Editing a minibinder against a NIPSNAP family protein

The target was a NIPSNAP family containing protein from Streptomycetaceae, possibly just one domain of it.

Target sequence: MNADGHVHILDQVTLTNDQVSLWLGQFHDRYLPGALGRGMHLDRVWRSPAGRDATTVHILWTLPGIRAFYAMRGAAGADPSVAAFWAATDGYALDRGRRALQPTIPTPTTAPDAETSPGSSARPTPAASTGANA

Starting binder sequence: MSIDVKELVIILKLYMTNPEAAKEAFKEFEDSGEKPSEDELEEVIKEVIKENPGVSEDEAERYLFRLLALNLFPF

Backbone model:
Amino acid sequence: MNADGHVHILDQVTLTNDQVSLWLGQFHDRYLPGALGRGMHLDRVWRSPAGRDATTVHILWTLPGIRAFYAMRGAAGADPSVAAFWAATDGYALDRGRRALQPTIPTPTTAPDAETSPGSSARPTPAASTGANA
Amino acid sequence: MSIDVKELVIILKLYMTNPEAAKEAFKEFEDSGEKPSEDELEEVIKEVIKENPGVSEDEAERYLFRLLALNLFPF
Repeated sequence: MNADGHVHILDQVTLTNDQVSLWLGQFHDRYLPGALGRGMHLDRVWRSPAGRDATTVHILWTLPGIRAFYAMRGAAGADPSVAAFWAATDGYALDRGRRALQPTIPTPTTAPDAETSPGSSARPTPAASTGANA
Repeated sequence: MSIDVKELVIILKLYMTNPEAAKEAFKEFEDSGEKPSEDELEEVIKEVIKENPGVSEDEAERYLFRLLALNLFPF
């Protein structure tokens, strides 16, 4: 039986430096609880410079599989606060984007969540982008 | 089996041989306002596998994921 592969969503929101704390507060208060309730796990939040006067906030979400992803899309479409949050963001953000991501190289087959004994030669997965835009 | 399920099965099968045509067909499918239910998505996957015995559930789900990821703004 195939296990559901994880699905990842990357949000990138570029803001003037003086709006970053405001936006993160609104994200935490108005978007995040609903996102968690729709099954989006907040994996990482980073920031990176976007020139001298701006910052990009990067938000990595994880969902456990394609059905969870589809259910989350439907739940978000039924919740007018989701569209309202992004519309408010678009009122002052310099740019935003969103990407859907899937793992390209799985961990070695010895992953222990299935109680399988590790016995194969494991190689580290490429984790080169961890914390890349700090 | 509903019309929505039949159409999405055809689109997923098309993805196997012509991904760009499948992406265009899926955009038209969604633009028509048709939306399978969550239970219907499972039916689509099962039917694709039944009709294409060499295709795994994981492969069919990856194709579906790529189609669903064409529109990321509803959430």

All structures and binding outcomes described here were computed, not measured.

Trial 1. The predicted affinity of the E42Q+E61R+L64Y variant, set against the starting design, came out far behind. Binder Glu42 in helix 3 had rested against target Arg67, while Glu61 and Leu64 in helix 4 had lain against target Ile66. The variant could not be placed reliably, so its contacts were unknown. Removing negative charge near an arginine and adding bulk beside Ile66 could both have hurt.

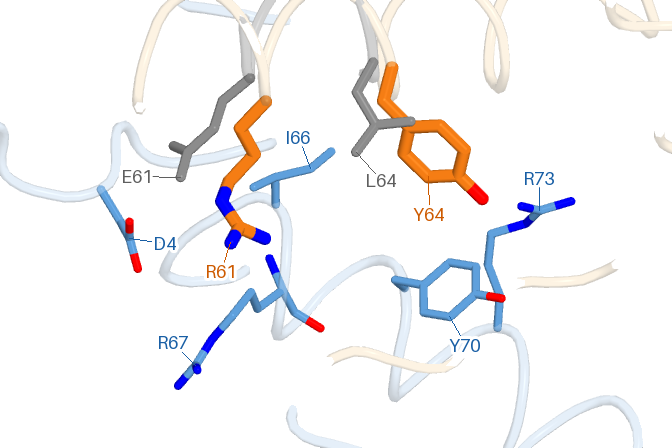
E61R and L64Y, overlaid on the earlier pose near target Ile66, Arg67 and Tyr70, with old side chains gray, new ones orange and target residues blue. Each close-up shows one of several predicted models, with close polar atoms joined by dashes; the discussion ignores those that don't recur across predictions.

Trial 2. With L41F+F65L+F75Q introduced, predicted affinity fell. Binder Leu41 in helix 3 had touched target Tyr70, and Phe65 in helix 4 had covered target Val7, Ile66, Phe69 and Ala100 through Gln102. The C-terminal Phe75 had nestled among target Ile9, Met40, Phe69, Met72, Arg73 and Arg98. No dependable pose emerged. Polar glutamine may have suited that largely nonpolar site poorly, but the three edits could not be separated.

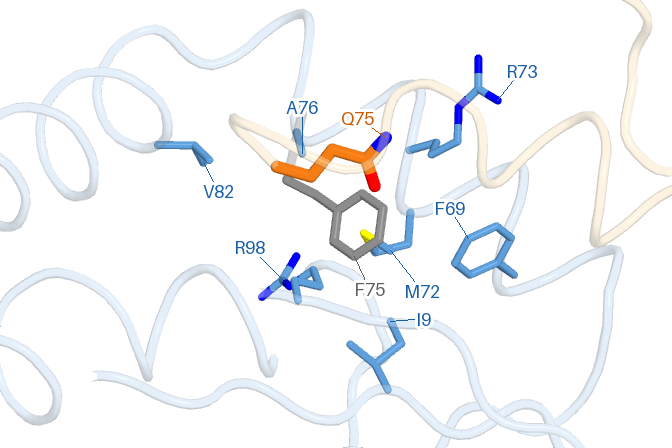
F75Q among target Ile9, Phe69, Met72, Arg73 and Arg98.

Trial 3. The edits E30K+E38R+L72A left the binder's modelled hold much looser. Binder Glu30 in helix 2 had formed a salt bridge with target Arg73, Glu38 in helix 3 had met target Ala71, and Leu72 in the C-terminal loop had lain along target Arg98, Arg99 and Ala100. The new binding mode was uncertain. Two charge reversals facing an arginine-rich surface probably brought repulsion, and alanine offered little surface for packing.

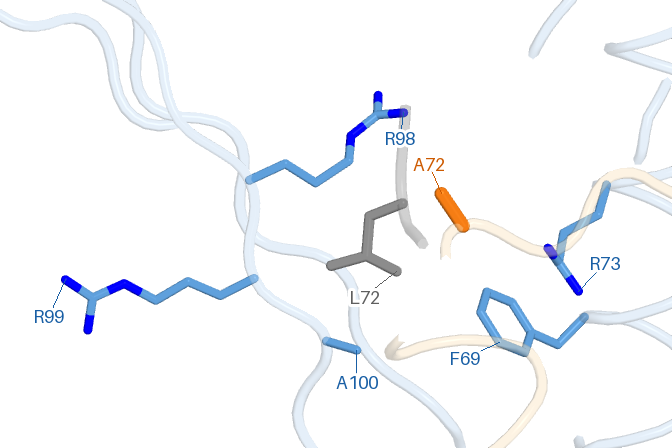
L72A, overlaid on the earlier pose beside target Arg98, Arg99 and Ala100.

Trial 4. Carrying L64I+L72E, the binder was predicted to bind more loosely, and it had no trustworthy pose. Isoleucine kept binder position 64 nonpolar beside target Ile66, but its branch near the backbone is less comfortable in a helix. Glutamate at 72 might seem a good partner for target Arg98 and Arg99. Leucine had been packing there, however, so nonpolar surface may have mattered more than complementary charge.

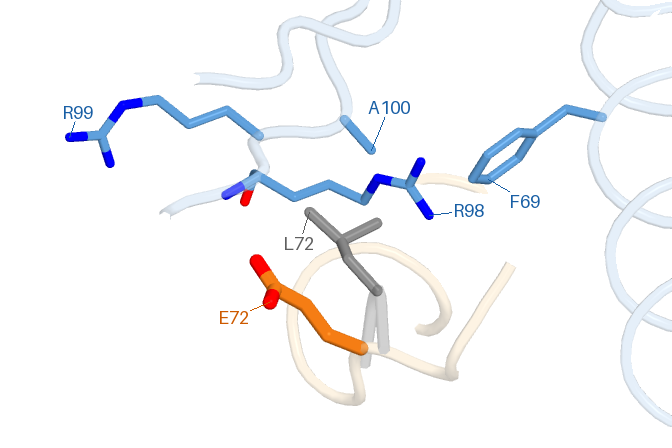
L72E with target Phe69, Arg98, Arg99 and Ala100.

Trial 5. The R66L+L68Y variant came out behind the running best in predicted affinity. Both positions lay in binder helix 4, where Arg66 had no consistent partner and Leu68 sat against target Ile66, Phe69 and Tyr70. The model did not settle on a complex. Tyrosine may have been too large or too polar for that hydrophobic patch on the target helix.

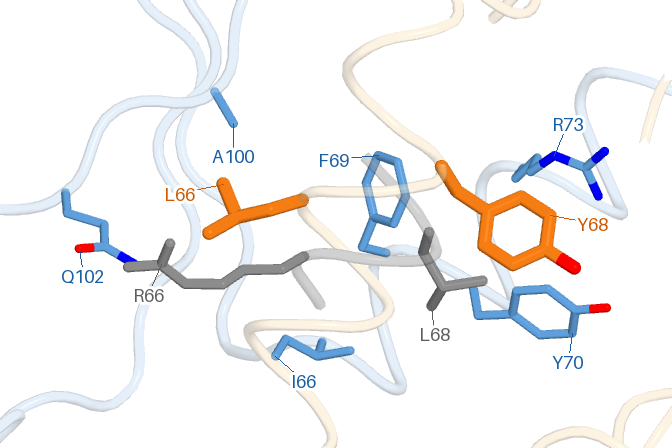
L68Y and R66L near target Ile66, Phe69, Tyr70 and Arg73.

Trial 6. With F65M+R66K+L72K introduced, predicted affinity fell steeply, and the binder's placement became unreliable. Lysine preserved the charge at binder position 66. The other edits disturbed working contacts: flexible methionine replaced the ring lying against target Val7 and Phe69, and lysine at 72 brought positive charge to where leucine had met target Arg98 and Arg99. Either could have contributed.

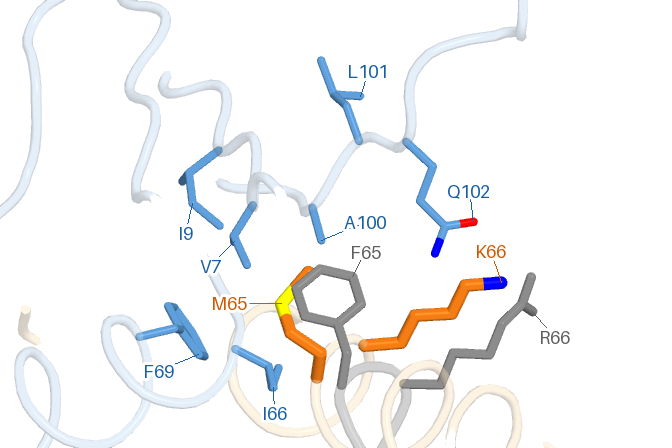
F65M and R66K near target Val7, Ile66, Phe69 and Ala100.

Trial 7. The effect of P74V+F75Y was a looser predicted hold. In the binder's terminal loop, Pro74 had only grazed target Arg73, Ala76, Gly77 and Val82. Phe75, besides packing, had made backbone hydrogen bonds to target Tyr31, Trp86 and Arg98. Without a credible pose the cause stayed open, though burying tyrosine's hydroxyl can be costly if it finds no partner.

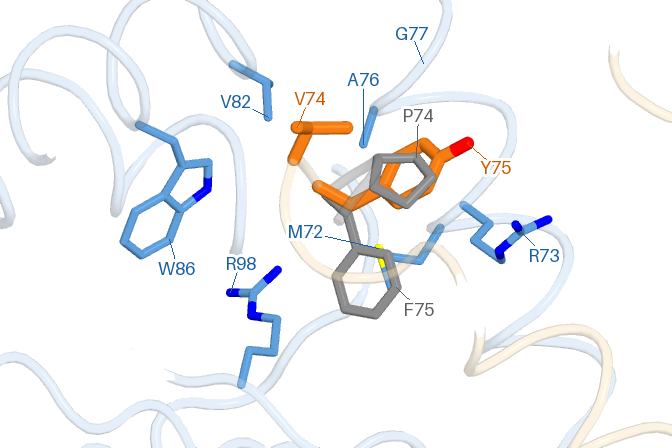
F75Y and P74V near target Met72, Arg73, Val82, Trp86 and Arg98.

Trial 8. With P36L+R62T+F65E, the binder was expected to bind far more loosely. Binder Pro36, in the loop before helix 3, had hydrogen-bonded through its backbone to target Tyr70, and Arg62 in helix 4 had brushed target Gln102. No convincing complex was found. The likeliest problem was glutamate at 65, a charge directed at the nonpolar target residues Val7, Ile66 and Phe69, although losing proline could also have loosened the loop.

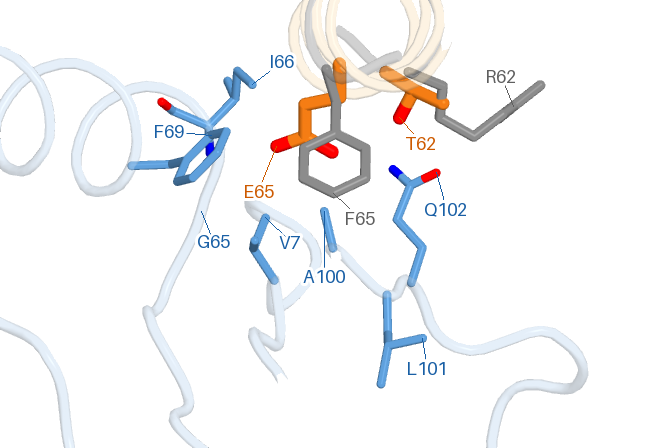
F65E and R62T, overlaid on the earlier pose near target Val7, Ile66, Phe69 and Gln102.

Trial 9. Set against the running best, L64S+F73Y came out far behind in predicted affinity, with its position on the target unresolved. Serine removed most of the nonpolar side chain that binder Leu64 had presented to target Ile66. Binder Phe73, in the terminal loop, had leaned on target Arg96, and the edit added only a hydroxyl. The loss at 64 was easier to rationalize, but neither edit was tested alone.

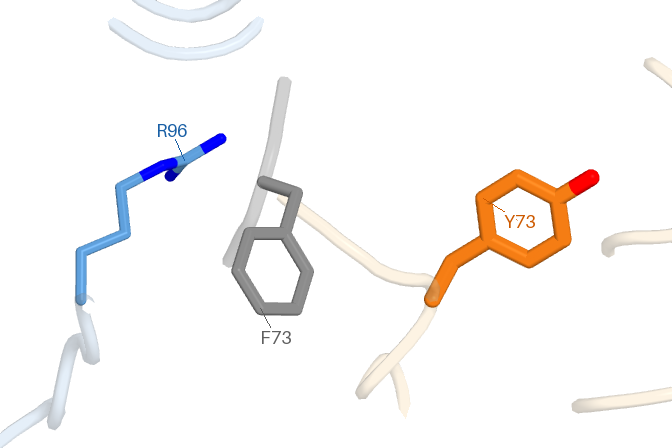
F73Y, overlaid on the earlier pose beside target Arg96.

Trial 10. With R62K+A69G introduced, computed affinity fell and no firm pose remained. Both binder residues sat in helix 4 and had made only glancing contact, Arg62 with target Gln102 and Ala69 with target Phe69 and Ala100. Those contacts hardly explained the loss. Glycine tends to destabilize helices, so the damage may have been to the binder's own structure.

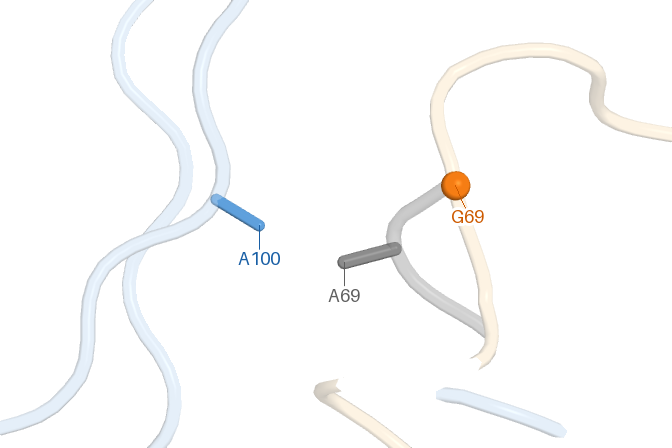
A69G, overlaid on the earlier pose beside target Ala100.

Trial 11. After S37T+E57D, the predicted hold was neither appreciably tighter nor looser. Binder Thr37, in the loop before helix 3, skimmed target Tyr70 just as serine had. Position 57 in helix 4 had no regular target partner before or after. A salt bridge appeared between binder Asp39 and target Arg67 without an evident benefit. These conservative, peripheral edits were not kept, and the starting design remained the running best.

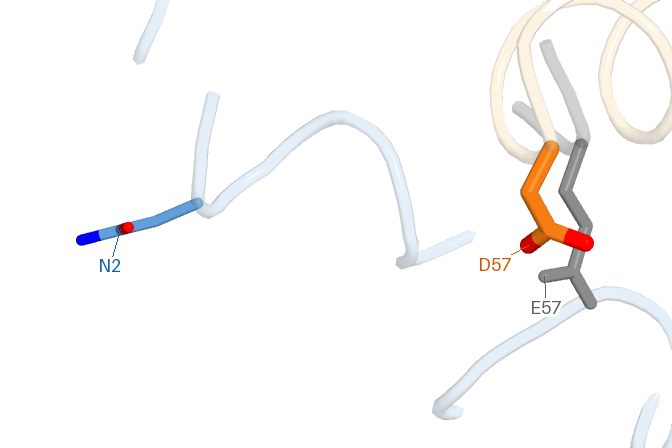
E57D with target Asn2.

Trial 12. The binder bearing K35V+S37W+F65Y was predicted to bind much more loosely. Binder loop residues Lys35 and Ser37 had been at the fringe of target Tyr70, and the variant gave no reliable geometry. Tryptophan may have crowded that edge. At binder position 65, tyrosine kept the ring but brought a hydroxyl to a mostly nonpolar site, another possible cost.

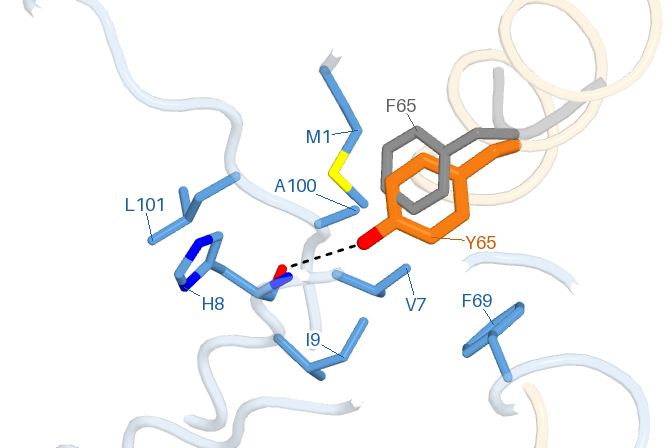
F65Y near target Val7, Ile9, Phe69, Ala100 and Leu101.

Trial 13. The predicted affinity of E57H+L68W came out behind, and its pose was doubtful. Binder Glu57 had no lasting target contact, so suspicion fell on position 68, where leucine had fitted against target Ile66, Phe69 and Tyr70. Together with the tyrosine in trial 5, this suggested limited room for a large ring, though both variants carried a second edit.

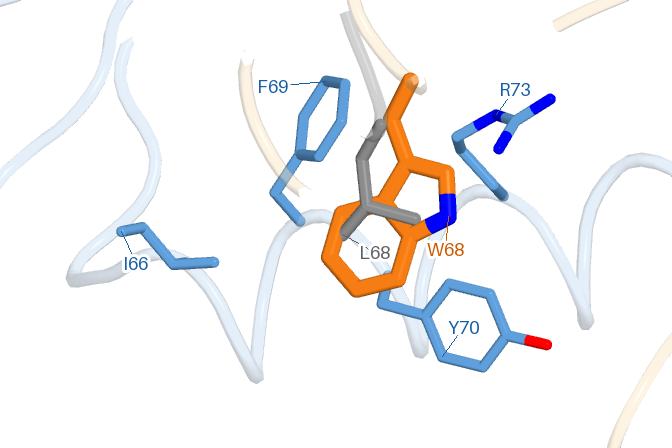
L68W against target Ile66, Phe69, Tyr70 and Arg73.

Trial 14. With L72F+F75L introduced, predicted affinity rose. Binder Phe72 reached target Ile9, Phe69 and Arg73, all previously contacted by Phe75, while still touching Arg98 and Ala100. It gave up leucine's contact with target Arg99 and the backbone hydrogen bond to Arg98. Binder Leu75 lay against target Arg73 and Ala76 and retained the backbone bonds to Tyr31, Trp86 and Arg98. The ring had effectively moved along the loop, perhaps reaching the hydrophobic site more comfortably, so the edits may have worked as a pair. Both were carried forward.

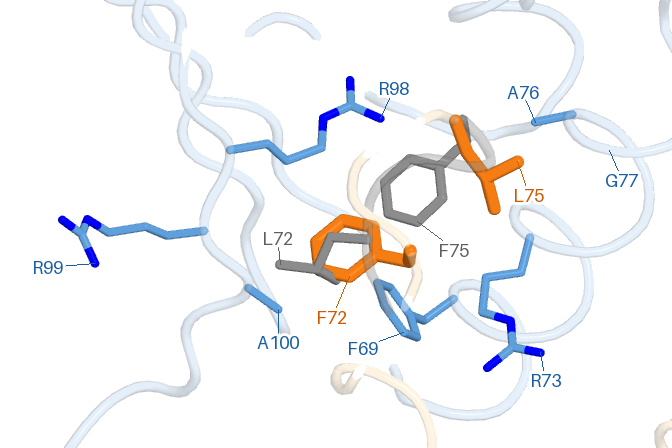
F75L and L72F near target Phe69, Arg73, Ala76, Arg98 and Ala100.

Trial 15. Adding L64F+F73Y made the modelled hold far looser than that of the new running best. Binder Leu64 still lay against target Ile66 beforehand, whereas Phe73 only brushed target Arg96 and Arg98. The variant could not be positioned with confidence. Tyrosine, isoleucine, serine and phenylalanine at 64 had now all appeared in losing variants, hinting at a need for leucine's shape. F73Y had also appeared twice, however, and could not be cleared.

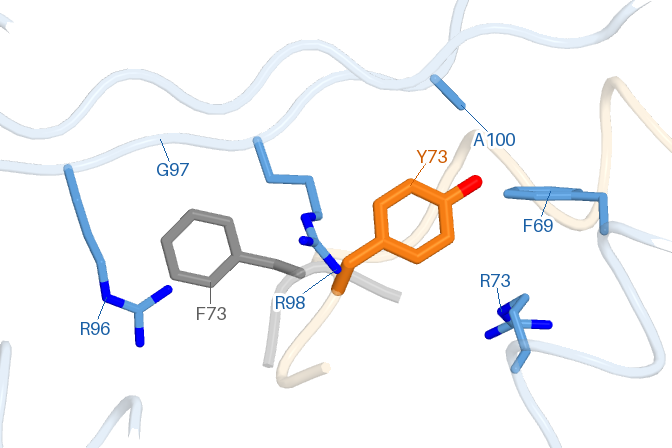
F73Y near target Arg73, Arg96, Gly97 and Arg98.

Trial 16. With E42D+F65L, the binder was predicted to bind more tightly. Binder Asp42 kept the salt bridge to target Arg67 that Glu42 made in the running best. Leu65 still met target Val7, Phe69, Ala100 and Gln102, but not Ile66 or Leu101. Meanwhile, binder Phe72 and Phe73 gained backbone hydrogen bonds to target Arg98 and Arg96, respectively. A smaller residue at 65 may have let the loop settle against the target strand. F65L had been part of a loss in trial 2, with different companions and before the loop changed, so context probably mattered. Both edits were kept.

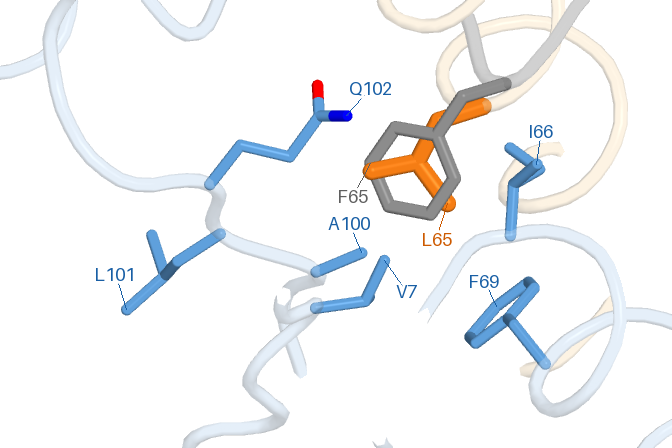
F65L with target Val7, Ile66, Phe69, Ala100 and Gln102.

Trial 17. The E38T+L65M variant came out far behind the running best in predicted affinity. Binder Glu38 had packed against target Arg67 and Tyr70 and formed a salt bridge with Arg67, whereas threonine scarcely reached them. Met65 gained target Ile66 but lost Ala100. Binder Asp39 also lost its salt bridge to Arg67, and Phe72 its backbone bond to target Arg98. New bridges from binder Glu57 and Glu61 to Arg67 apparently did not compensate, and may have reflected a shift in how the binder sat.

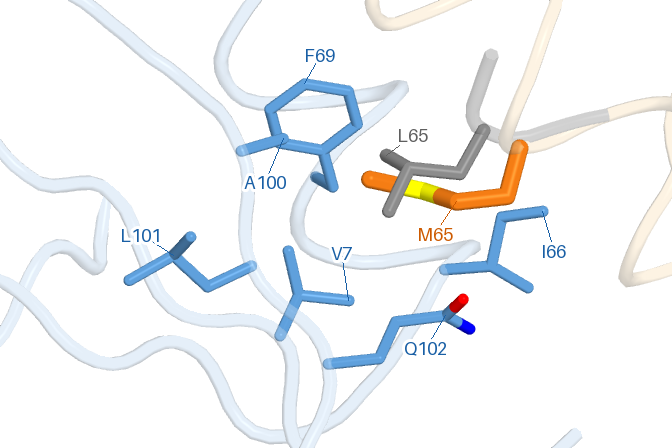
L65M with target Val7, Ile66, Phe69, Ala100 and Gln102.

Trial 18. With Y15E+D39E+P74N introduced, predicted affinity rose. Binder position 15 in helix 1 had no stable target contact in either form. In helix 3, Glu39 lost the salt bridge that aspartate had made to target Arg67, and Glu38 lost its bridge too. Binder Pro74 had lightly touched target Val82, Ala83 and Trp86, while Asn74 hydrogen-bonded to target Arg96. That bond was the most visible explanation, although the credit could not be assigned to one edit. All three were kept.

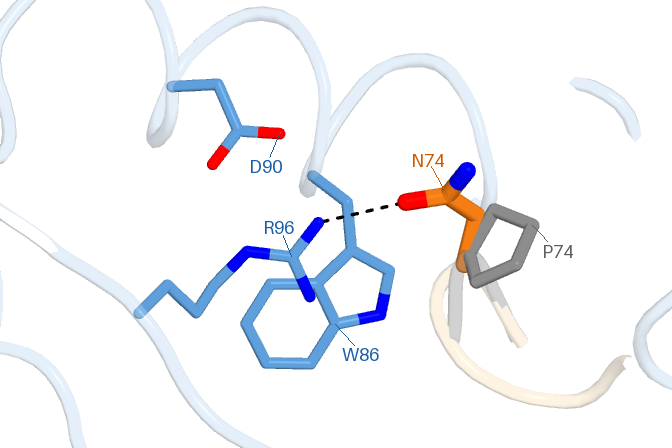
P74N with target Trp86, Asp90 and Arg96.

The best design overall came from trial 18 and carried Y15E+D39E+E42D+F65L+L72F+P74N+F75L. Its interface was modelled with confidence, and it was predicted to bind far better than the starting design.

Final binder sequence: MSIDVKELVIILKLEMTNPEAAKEAFKEFEDSGEKPSEEELDEVIKEVIKENPGVSEDEAERYLLRLLALNFFNL

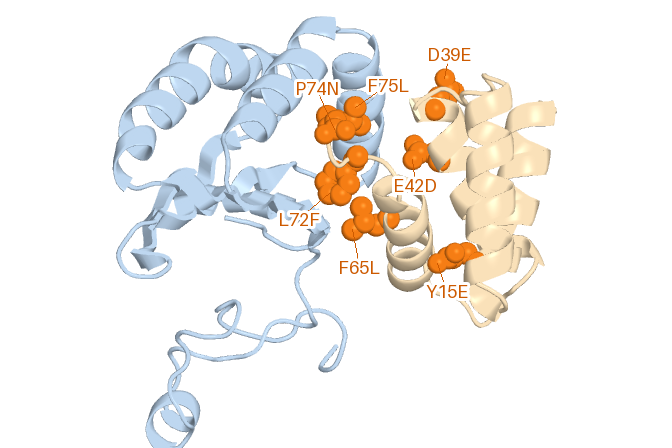
The whole final complex, with the target pale blue, the binder pale orange and side chains that differ from the start as orange spheres.

The predictions favored a hydrophobic face on binder helix 4, with leucines at 64, 65 and 68 covering target Val7, Ile66, Phe69, Tyr70 and Ala100. In the terminal loop they favored Phe72 reaching target Ile9 and Phe69, Phe73 lying along target Arg96 to Arg98, Asn74 hydrogen-bonding to Arg96, and Leu75 against target Arg73 and Ala76. That loop also needed, it seemed, a backbone free to bond with target Tyr31, Trp86, Arg96 and Arg98. Around this core, acidic binder residues 30 and 42 paired with target Arg73 and Arg67, while binder Pro36 and Leu41 held target Tyr70.

Because every trial combined edits, the cautions apply to patterns more firmly than to single substitutions. The predictions disfavored variants that replaced the interface acids at 30, 38, 42 or 61 with basic or neutral residues, replaced Leu64, or put large rings at 68. They also disfavored those with methionine, glutamate or tyrosine at 65, small or charged residues at 72, tyrosine at 73, or polar side chains at 75. Overall, they favored closely fitting nonpolar side chains and backbone hydrogen bonds over added bulk or extra salt bridges.